The target is the Fe-S cluster assembly protein HesB from Paenibacillaceae, or possibly one domain of it.

Target sequence: MDFKMISKNAQYAAEDVLKSHIETAYRAAVGDDACEVSIASAIFDKDGVSFKAIALIFDQGGTIDFTGLIDFDLNVMLLLPEG

Starting nanobody, numbered sequentially along the chain: EVQLQASGGGLVQAGGSLRLSCAASGRTRSIPASAWFRQAPGKEREFVTAIIWKSNVTSYTDSVKGRFTISRDNAKNTVYLEMNSLKPEDTAVYYCATGTKGDRIRVVKAPTMDYWGQGTQVTVSS

Co-folded model of the target and the binder:
Amino acid sequence: MDFKMISKNAQYAAEDVLKSHIETAYRAAVGDDACEVSIASAIFDKDGVSFKAIALIFDQGGTIDFTGLIDFDLNVMLLLPEG
Amino acid sequence: EVQLQASGGGLVQAGGSLRLSCAASGRTRSIPASAWFRQAPGKEREFVTAIIWKSNVTSYTDSVKGRFTISRDNAKNTVYLEMNSLKPEDTAVYYCATGTKGDRIRVVKAPTMDYWGQGTQVTVSS
């Protein structure tokens, strides 16, 4: 119970786990490890976590905004802007 | 097998609106994602928009943001593309596609889509 009582530290830990999974999926999907992903927003519901994220591209610079869904079996579907 | 039927294209003046439909039939029990692509004469096919069926998460190419809206009707296994404020540059054959290849990581893009419709022509005159 007490999900409203979850500390900020527990919330940060959950976001770190999501970041790791989303980053791994993005790197695999684009075939480029030279990037870092941050989560702009995440919505938890019965089907999983819907997210908006930003990839910082190391070699060329710049960022790519993308969105997707990660379900509770850790399957990730990415919607990349260039398709 | 899934069959896709795209419809709703036509001739419209710039500034006008059209609504495209993409009806799915066959084994449609759990469509993971749908997308619209378009191809203008002499150009490569380009991504327009996509939707994840489970969550209604959407993405749009920059040139259509604010003008196009993708939506779905789960009961009819149909995806819609509402196109407003149409420009001559939107002239193309629009293709719908469903599914994604992959087990744990899926990306919605042309090479990964499993099923494609035949396309519907949209022509926007000035």
């Amino acid at each position: 119970m007490d999900f409203k009582m979850i500390s900020k530290n527990a919330q940060y830990a959950a976001e770190d786990v999501l970041k790791s999974h989303i980053e791994t999926a993005y790197r695999a999907a684009v075939g480029d490890d030279a990037c870092e992903v941050s989560i702009a927003s995440a919505i938890f519901d019965k089907d999983g976590v819907s997210f908006k994220a930003i990839a910082l591209i190391f070699d060329q610079g710049g960022t790519i905004d993308f969105t997707g869904l990660i379900d509770f079996d850790l399957n990730v579907m990415l919607l990349l802007p260039e398709g | 097998e899934v069959q896709l039927q795209a419809s709703g294209g036509g001739l419209v003046q710039a500034g006008g609106s059209l609504r495209l439909s993409c009806a799915a039939s066959g084994r449609t029990r759990s469509i993971p994602a749908s997308a619209w692509f378009r191809q203008a004469p002499g150009k490569e096919r380009e991504f327009v928009t996509a939707i994840i069926w489970k969550s209604n998460v959407t993405s749009y190419t920059d040139s259509v943001k604010g003008r196009f809206t993708i939506s779905r009707d789960n009961a009819k296994n149909t995806v819609y593309l509402e196109m407003n404020s149409l420009k001559p540059e939107d002239t193309a054959v629009y293709y719908c596609a469903t599914g994604t290849k992959g087990d744990r990581i899926r990306v919605v893009k042309a090479p990964t889509m499993d099923y494609w419709g035949q396309g519907t022509q949209v022509t926007v005159s000035s």

All structures here are computed, and each change in binding reflects how a predictive model rates the candidate's interface, with nothing measured.

Problem: What happens when the binder's CDR2 loses a side chain through Ser55Gly?

Solution: The candidate scores above the starting nanobody and becomes the working design. Ser55 packs against target Leu69, whereas glycine only grazes that residue and the target's Asp45, Asp47 and Ser50. Binder Val57 now reaches Leu69. Glycine's small size and flexible backbone may let the loop settle so that a more hydrophobic neighbor covers the leucine.

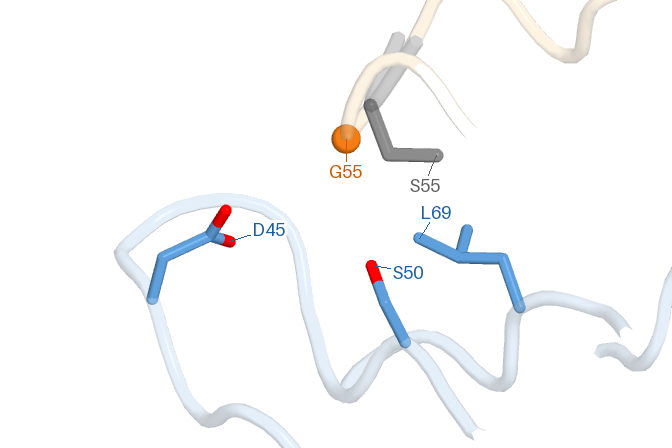
Ser55Gly near target Asp45, Ser50 and Leu69, with the old side chain gray, the new residue orange and the target's residues blue. The close-ups each come from a single predicted structure, whose polar contacts are dashed; a bond that most other predictions lack is treated as absent in the text.

Problem: With Gly55 in place, how does Pro32Phe in CDR1 fare?

Solution: The predicted effect is positive, and Phe32 joins the working design. Proline hardly reaches target Met77, but phenylalanine packs against it, and an aromatic ring is a natural partner for methionine's sulfur and nonpolar chain. Binder Val108 gives up its own contact with Met77, while binder Lys54 gains target Asp71 and binder Arg106 gains target Asn75. The benefit may therefore include some rearrangement beyond the ring itself.

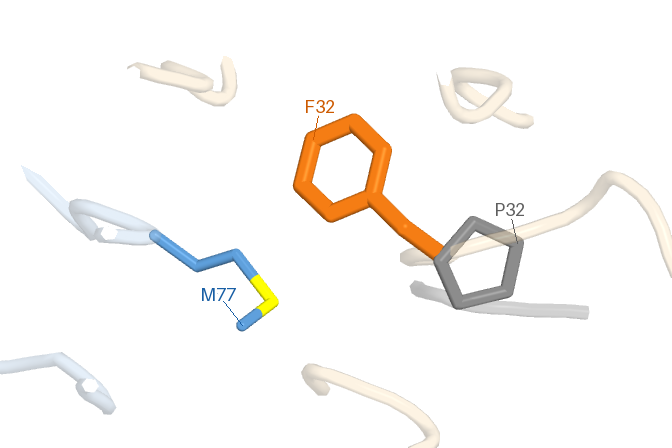
Pro32Phe beside target Met77.

Problem: What does Ile52Arg do in CDR2?

Solution: It scores far below the working design, so isoleucine stays. Ile52 rests on the target's Gly68, Met77 and Leu79, a nonpolar patch on its strands. With arginine, the binder has no reliably predicted placement. A long, charged side chain probably finds neither the room nor the polar partners it needs here.

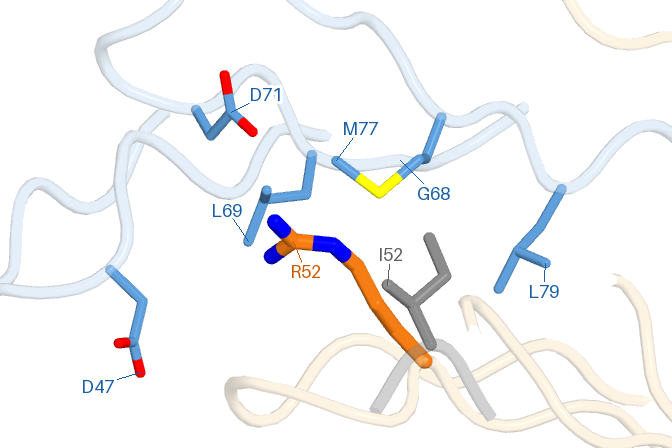
Ile52Arg laid onto the earlier design's pose, with target Gly68, Leu69, Met77 and Leu79 among the residues drawn.

Problem: What follows from putting an amide into CDR2 with Val57Asn?

Solution: The mutation is computed to be unfavorable and is dropped. Val57 lies against the target's Ser50, Thr67, Gly68 and Leu69. Asparagine hydrogen-bonds to Ser50, Thr67 and the backbone of Gly68, and still packs on Gly68, but leaves Leu69. Binder Val107 also picks up target Ala29. Polar groups must shed water to bond at an interface, and these bonds apparently do not repay that cost and the lost nonpolar packing.

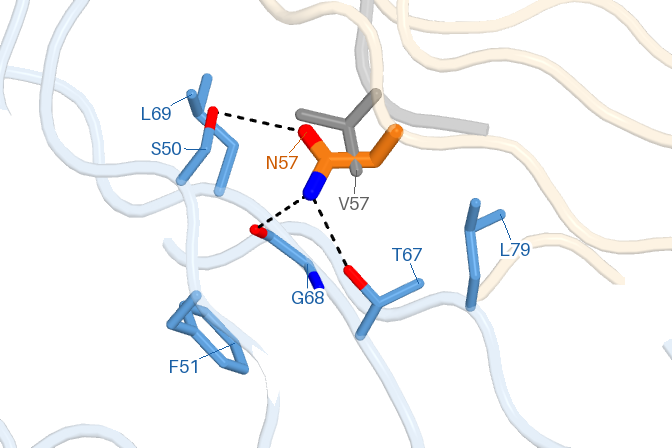
Val57Asn near target Ser50, Thr67, Gly68 and Leu69.

Problem: How do Val57Thr in CDR2 and the nearby Ser59Val fare together?

Solution: Their predicted effect is strongly negative, and neither is kept. Threonine has valine's shape, yet of the target residues that Val57 covers it only brushes Ser50. Val59 packs on target Leu79, as serine does. In CDR3, Arg104 gains target Leu74 and Arg106 loses target Asn75. The lost packing at binder position 57 is a plausible cause, but the pair does not separate it from the change at 59.

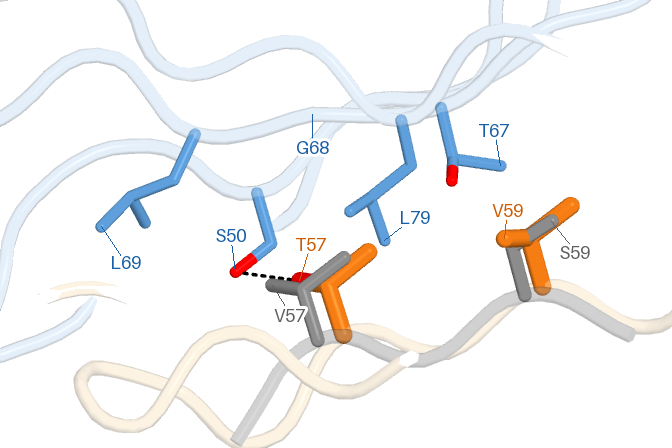
Val57Thr and Ser59Val near target Ser50, Thr67, Gly68, Leu69 and Leu79.

Problem: Moving to CDR3, what comes of Ile105Leu with Val108Thr?

Solution: This candidate scores far below the working design and is set aside. Ile105 packs on Ala25 in a target helix, while Val108 forms a backbone hydrogen bond with target Leu78 and packs on Leu79. The mutated binder yields no trustworthy model of the complex. Leucine moves the side chain's branch point, and threonine brings a hydroxyl toward a nonpolar surface. Either change, or both, could be responsible.

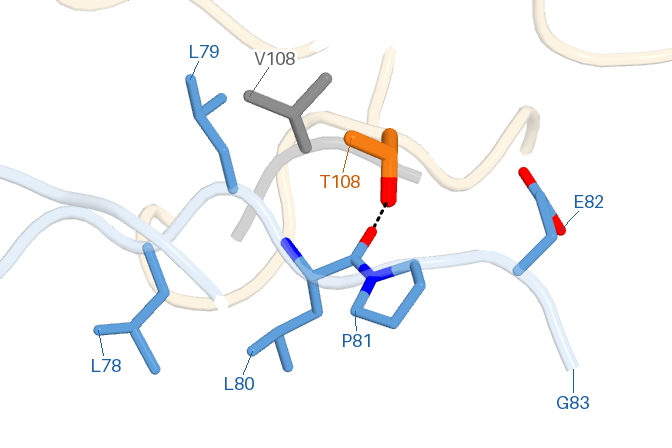
Val108Thr beside the target stretch from Leu78 to Gly83.

Problem: What is the effect of Ala50Val, at the start of CDR2?

Solution: It is computed to be highly unfavorable, and alanine is retained. Ala50 makes only a glancing contact with target Leu79, which might suggest spare room, but with valine the binding arrangement becomes uncertain. The branched side chain may crowd Leu79 or disturb neighboring binder residues. A light contact need not mean a cavity waiting to be filled.

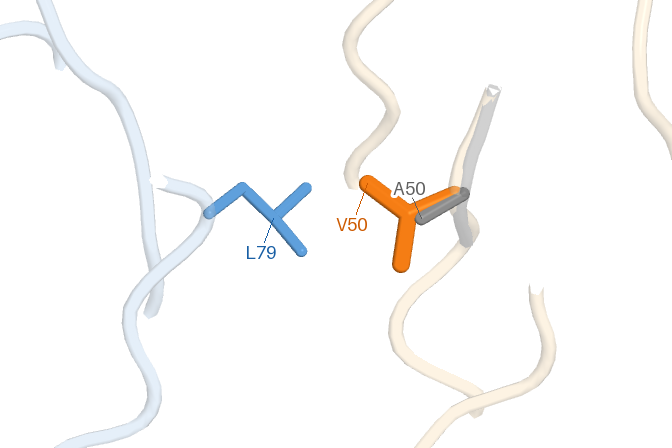
Ala50Val laid onto the earlier design's pose, near target Leu79.

Problem: How does the interface respond to Arg106Tyr in CDR3?

Solution: The predicted effect is large and negative, so Arg106 remains. Its backbone hydrogen-bonds to the target's Val76 and Leu78, as in paired strands, and it packs on target Asn75 and Met77. Tyrosine preserves the backbone bonds and the Met77 contact but loses Asn75. Binder Ala50 and Val57 gain target Leu79, while binder Lys54 leaves target Asp71. A rigid ring may be unable to follow the surface as arginine's long, flexible chain does.

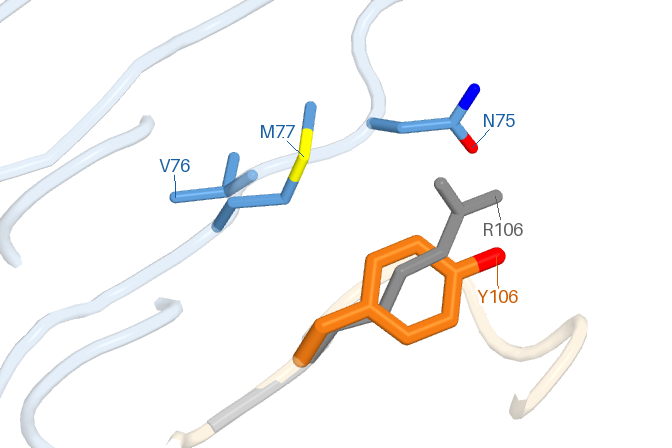
Arg106Tyr beside target Asn75, Val76 and Met77.

Problem: What about a smaller residue at the same position, Arg106Asn?

Solution: It scores below the working design and is not adopted. The backbone bonds to target Val76 and Leu78 survive, but packing on Asn75 and Met77 disappears. Asparagine seems too short to replace arginine, which suggests that the side chain contributes even where the backbone does the hydrogen bonding.

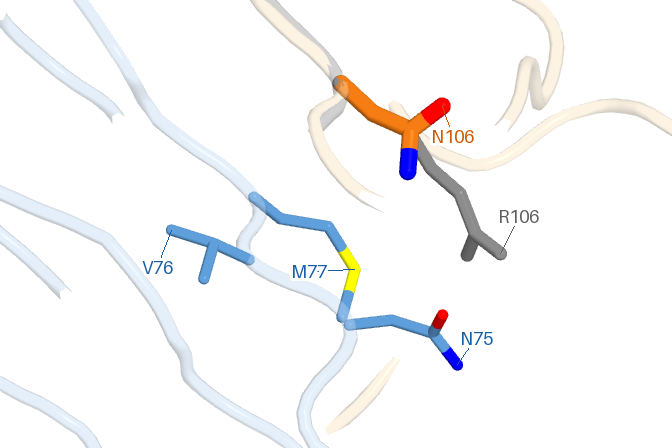
Arg106Asn beside target Asn75, Val76 and Met77.

Problem: What does the binder mutation Ser59Gly do?

Solution: Ser59Gly is computed to be unfavorable, leaving the working design unchanged. Serine packs against target Leu79, while glycine scarcely meets it, and a new contact between binder Val107 and target Ala29 does not compensate. Even a small side chain appears useful for covering Leu79, and glycine may also loosen this part of the binder.

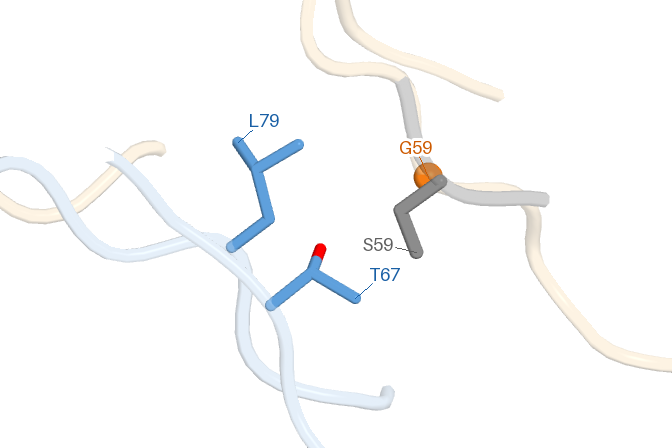
Ser59Gly near target Thr67 and Leu79.

Problem: What happens when CDR3 takes both Asp103Gly and Lys109Arg?

Solution: The candidate scores above the working design, and both mutations are carried forward alongside Phe32 and Gly55. Binder position 103 only skims target Asn75, before and after. Lys109 lightly touches target Ala29, whereas Arg109 packs on target Leu80, and binder Val107 loses its packing on target Leu78. Arginine's broad, flat tip may cover Leu80 well, and removing an aspartate may suit this acidic target. Neither mutation can be credited alone.

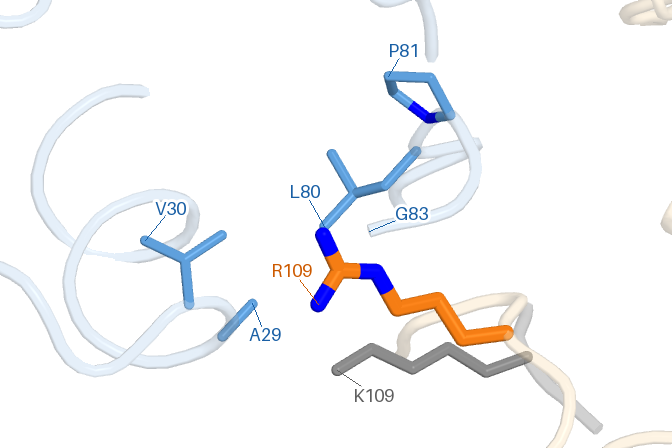
Lys109Arg near target Ala29, Val30, Leu80, Pro81 and Gly83.

Problem: Back in CDR2, how does Ile52Tyr fare together with Lys54Arg?

Solution: The pair is computed to be very unfavorable and is discarded. In the working design, Ile52 packs on the target's Gly68, Leu69, Met77 and Leu79, while Lys54 lies against target Asp47 and Leu69 and forms a salt bridge with Asp71. The candidate has no dependable docked structure. Since arginine keeps the positive charge at 54, tyrosine's bulk at 52 is the likelier problem, though this pair cannot establish that.

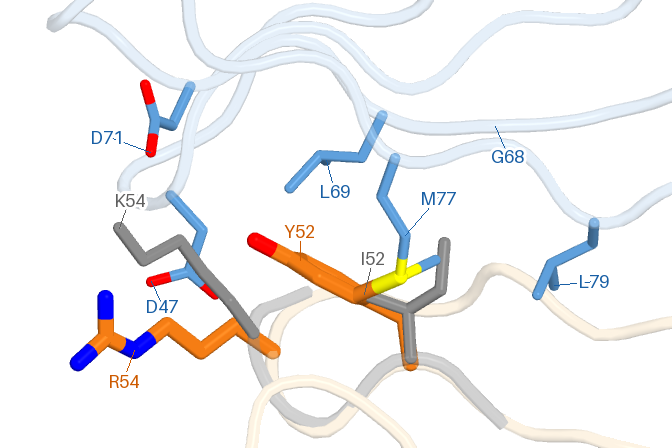
Ile52Tyr and Lys54Arg near target Asp47, Gly68, Leu69, Asp71, Met77 and Leu79.

Problem: What does Arg106Asn do now that CDR3 carries Gly103 and Arg109?

Solution: The predicted effect is again negative, and arginine stays. Asparagine keeps the backbone bonds and this time packs on target Met77, but still misses Asn75. Elsewhere, binder Ala50 and Val57 gain target Leu79 and binder Val107 regains target Leu78, while binder Ile52 and Lys54 lose target Leu69 and Asp71, respectively. The same result on two backgrounds strengthens the case for arginine's reach.

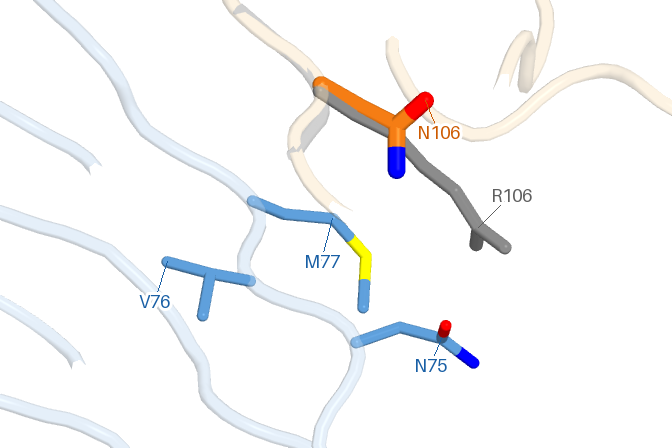
Arg106Asn in the updated CDR3, beside target Asn75, Val76 and Met77.

Problem: What is the result of Arg29Ser in the binder's CDR1?

Solution: It scores about level with the working design and is not taken up. Neither arginine nor serine has a lasting contact with the target. Binder Ala50 and Val57 nevertheless gain target Leu79, and binder Lys54 loses its packing on target Asp71. Since these shifts can accompany a neutral result, they are weak explanations for the outcomes of other candidates.

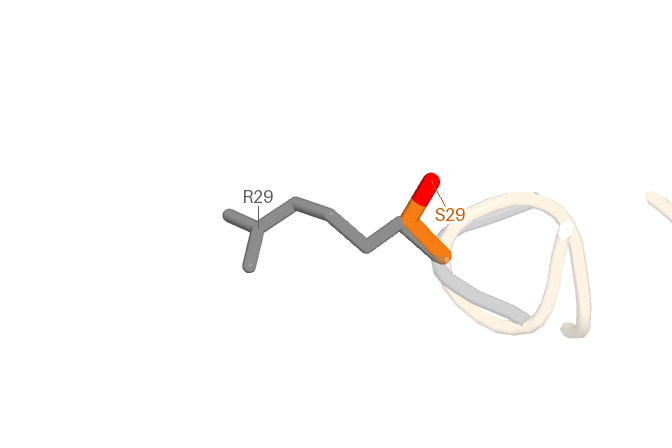
Arg29Ser, with no target residue close enough to be drawn.

Problem: How does shortening a CDR3 side chain with Ile105Val turn out?

Solution: The predicted effect is essentially neutral, and the working design keeps Ile105. Both residues pack on target Ala25. Valine is also hydrophobic and branched next to the backbone, so isoleucine's extra carbon seems to add little against this helix.

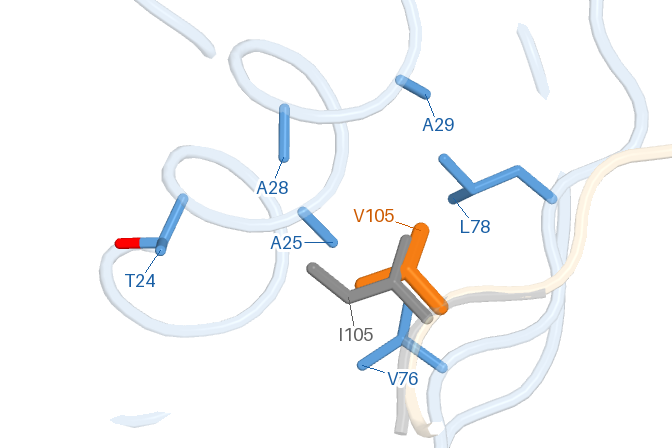
Ile105Val near target Thr24, Ala25, Ala28, Ala29, Val76 and Leu78.

Problem: What does a large aromatic side chain do in CDR2, with Ile52Trp?

Solution: The candidate scores far below the working design and is dropped. Isoleucine's fit against target Gly68, Leu69, Met77 and Leu79 gives way to a complex that cannot be modelled with confidence. Tryptophan is largely nonpolar, so hydrophobicity alone is evidently not enough. Together with the arginine and tyrosine candidates, this suggests limited space.

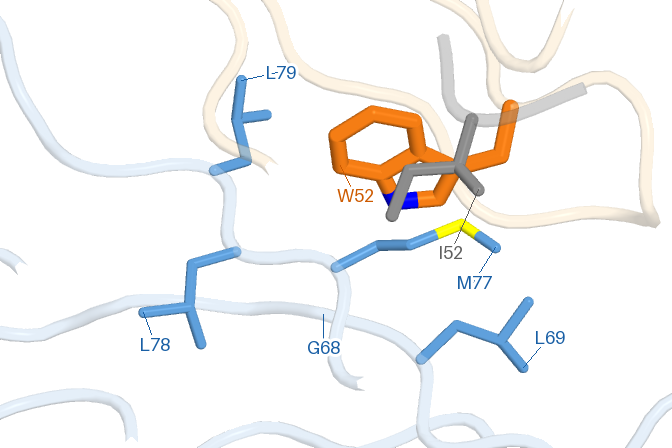
Ile52Trp near target Gly68, Leu69, Met77, Leu78 and Leu79.

Problem: And what about going smaller there, with Ile52Val?

Solution: The mutation is computed to be unfavorable, though less so than the larger replacements, and Ile52 stays. Valine still packs on target Met77 and Leu79 but no longer on Gly68 and Leu69. The shifts around target Leu79 and Asp71 seen with Arg29Ser recur. Valine appears to underfill a space that isoleucine spans, so the carbon that is dispensable at binder position 105 seems to matter here.

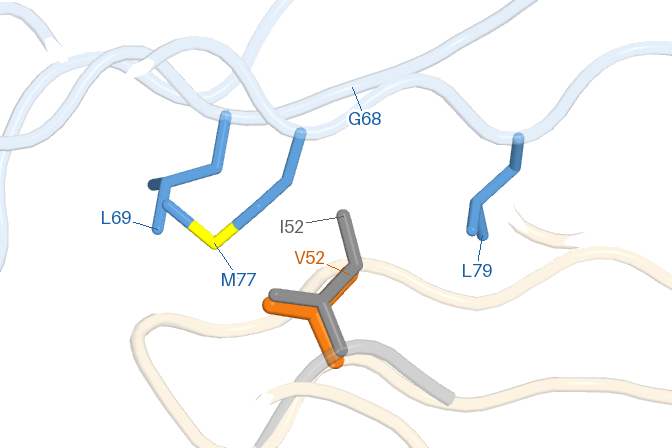
Ile52Val near target Gly68, Leu69, Met77 and Leu79.

Problem: How does Arg106His fare in CDR3?

Solution: Its predicted effect is strongly negative, and it is not kept. Histidine retains the backbone bonds to target Val76 and Leu78 and the packing on Met77, but not on Asn75. Binder Ala50 gains target Leu79, and binder Lys54 loses target Asp71. Every replacement tried at 106 gives up Asn75 and a dependable positive charge, and either loss could matter. The contacts do not explain why the rings cost more than asparagine.

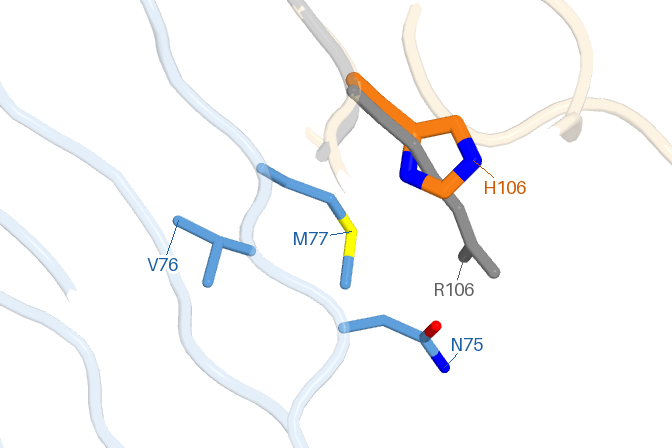
Arg106His beside target Asn75, Val76 and Met77.

Problem: What does one added carbon do in CDR3, with Val108Ile?

Solution: The candidate scores below the working design, so valine is retained. Both residues form the backbone bond with target Leu78 and pack on Leu79. Slight crowding is possible, but the unchanged contacts offer no explanation.

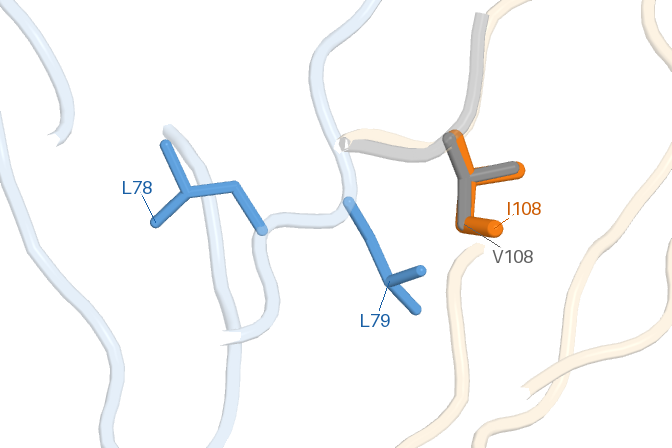
Val108Ile beside target Leu78 and Leu79.

The best design overall carries Pro32Phe, Ser55Gly, Asp103Gly and Lys109Arg. It scores far above the starting nanobody, and its interface is predicted with confidence.

Final sequence: EVQLQASGGGLVQAGGSLRLSCAASGRTRSIFASAWFRQAPGKEREFVTAIIWKGNVTSYTDSVKGRFTISRDNAKNTVYLEMNSLKPEDTAVYYCATGTKGGRIRVVRAPTMDYWGQGTQVTVSS

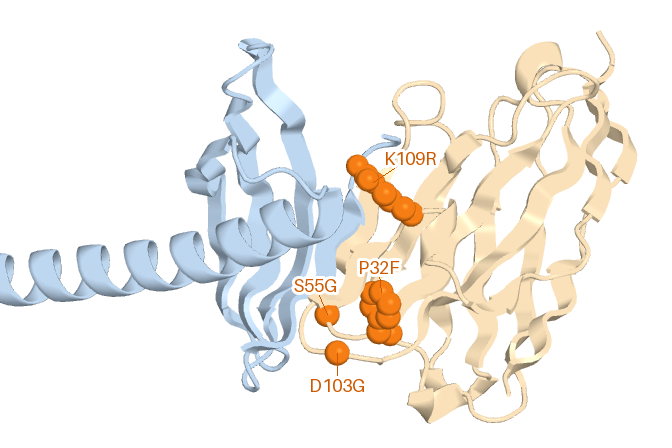
The whole final complex, with the target pale blue, the binder pale orange and the side chains that differ from the start shown as orange spheres.

Against this target, the predictions favor a CDR3 that pairs with the exposed strand, with the backbones of binder Arg104, Arg106 and Val108 hydrogen-bonded to target Val76 and Leu78. Position 106 does best with arginine, which reaches target Asn75 and Met77, and position 108 with valine against target Leu79. Isoleucine or valine serves at 105 against target Ala25. Binder Val107 and Arg109 cover target Leu80, although Arg109 is supported only in combination with Gly103.

Over the neighboring target surface of Gly68, Leu69, Met77 and Leu79, the predictions favor closely fitted nonpolar side chains on the binder: phenylalanine at 32, isoleucine at 52 and valine at 57, with the small Ala50 and Ser59 beside Leu79. At the acidic edge, binder Lys54 forms a salt bridge with target Asp71, and the backbone of binder Gly55 hydrogen-bonds to target Asp47.

The predictions weigh against extra bulk at binder positions 50, 52 and 108, against trimming 52 or 59, against trading nonpolar packing for hydrogen bonds at 57, and against rings or a short amide at 106.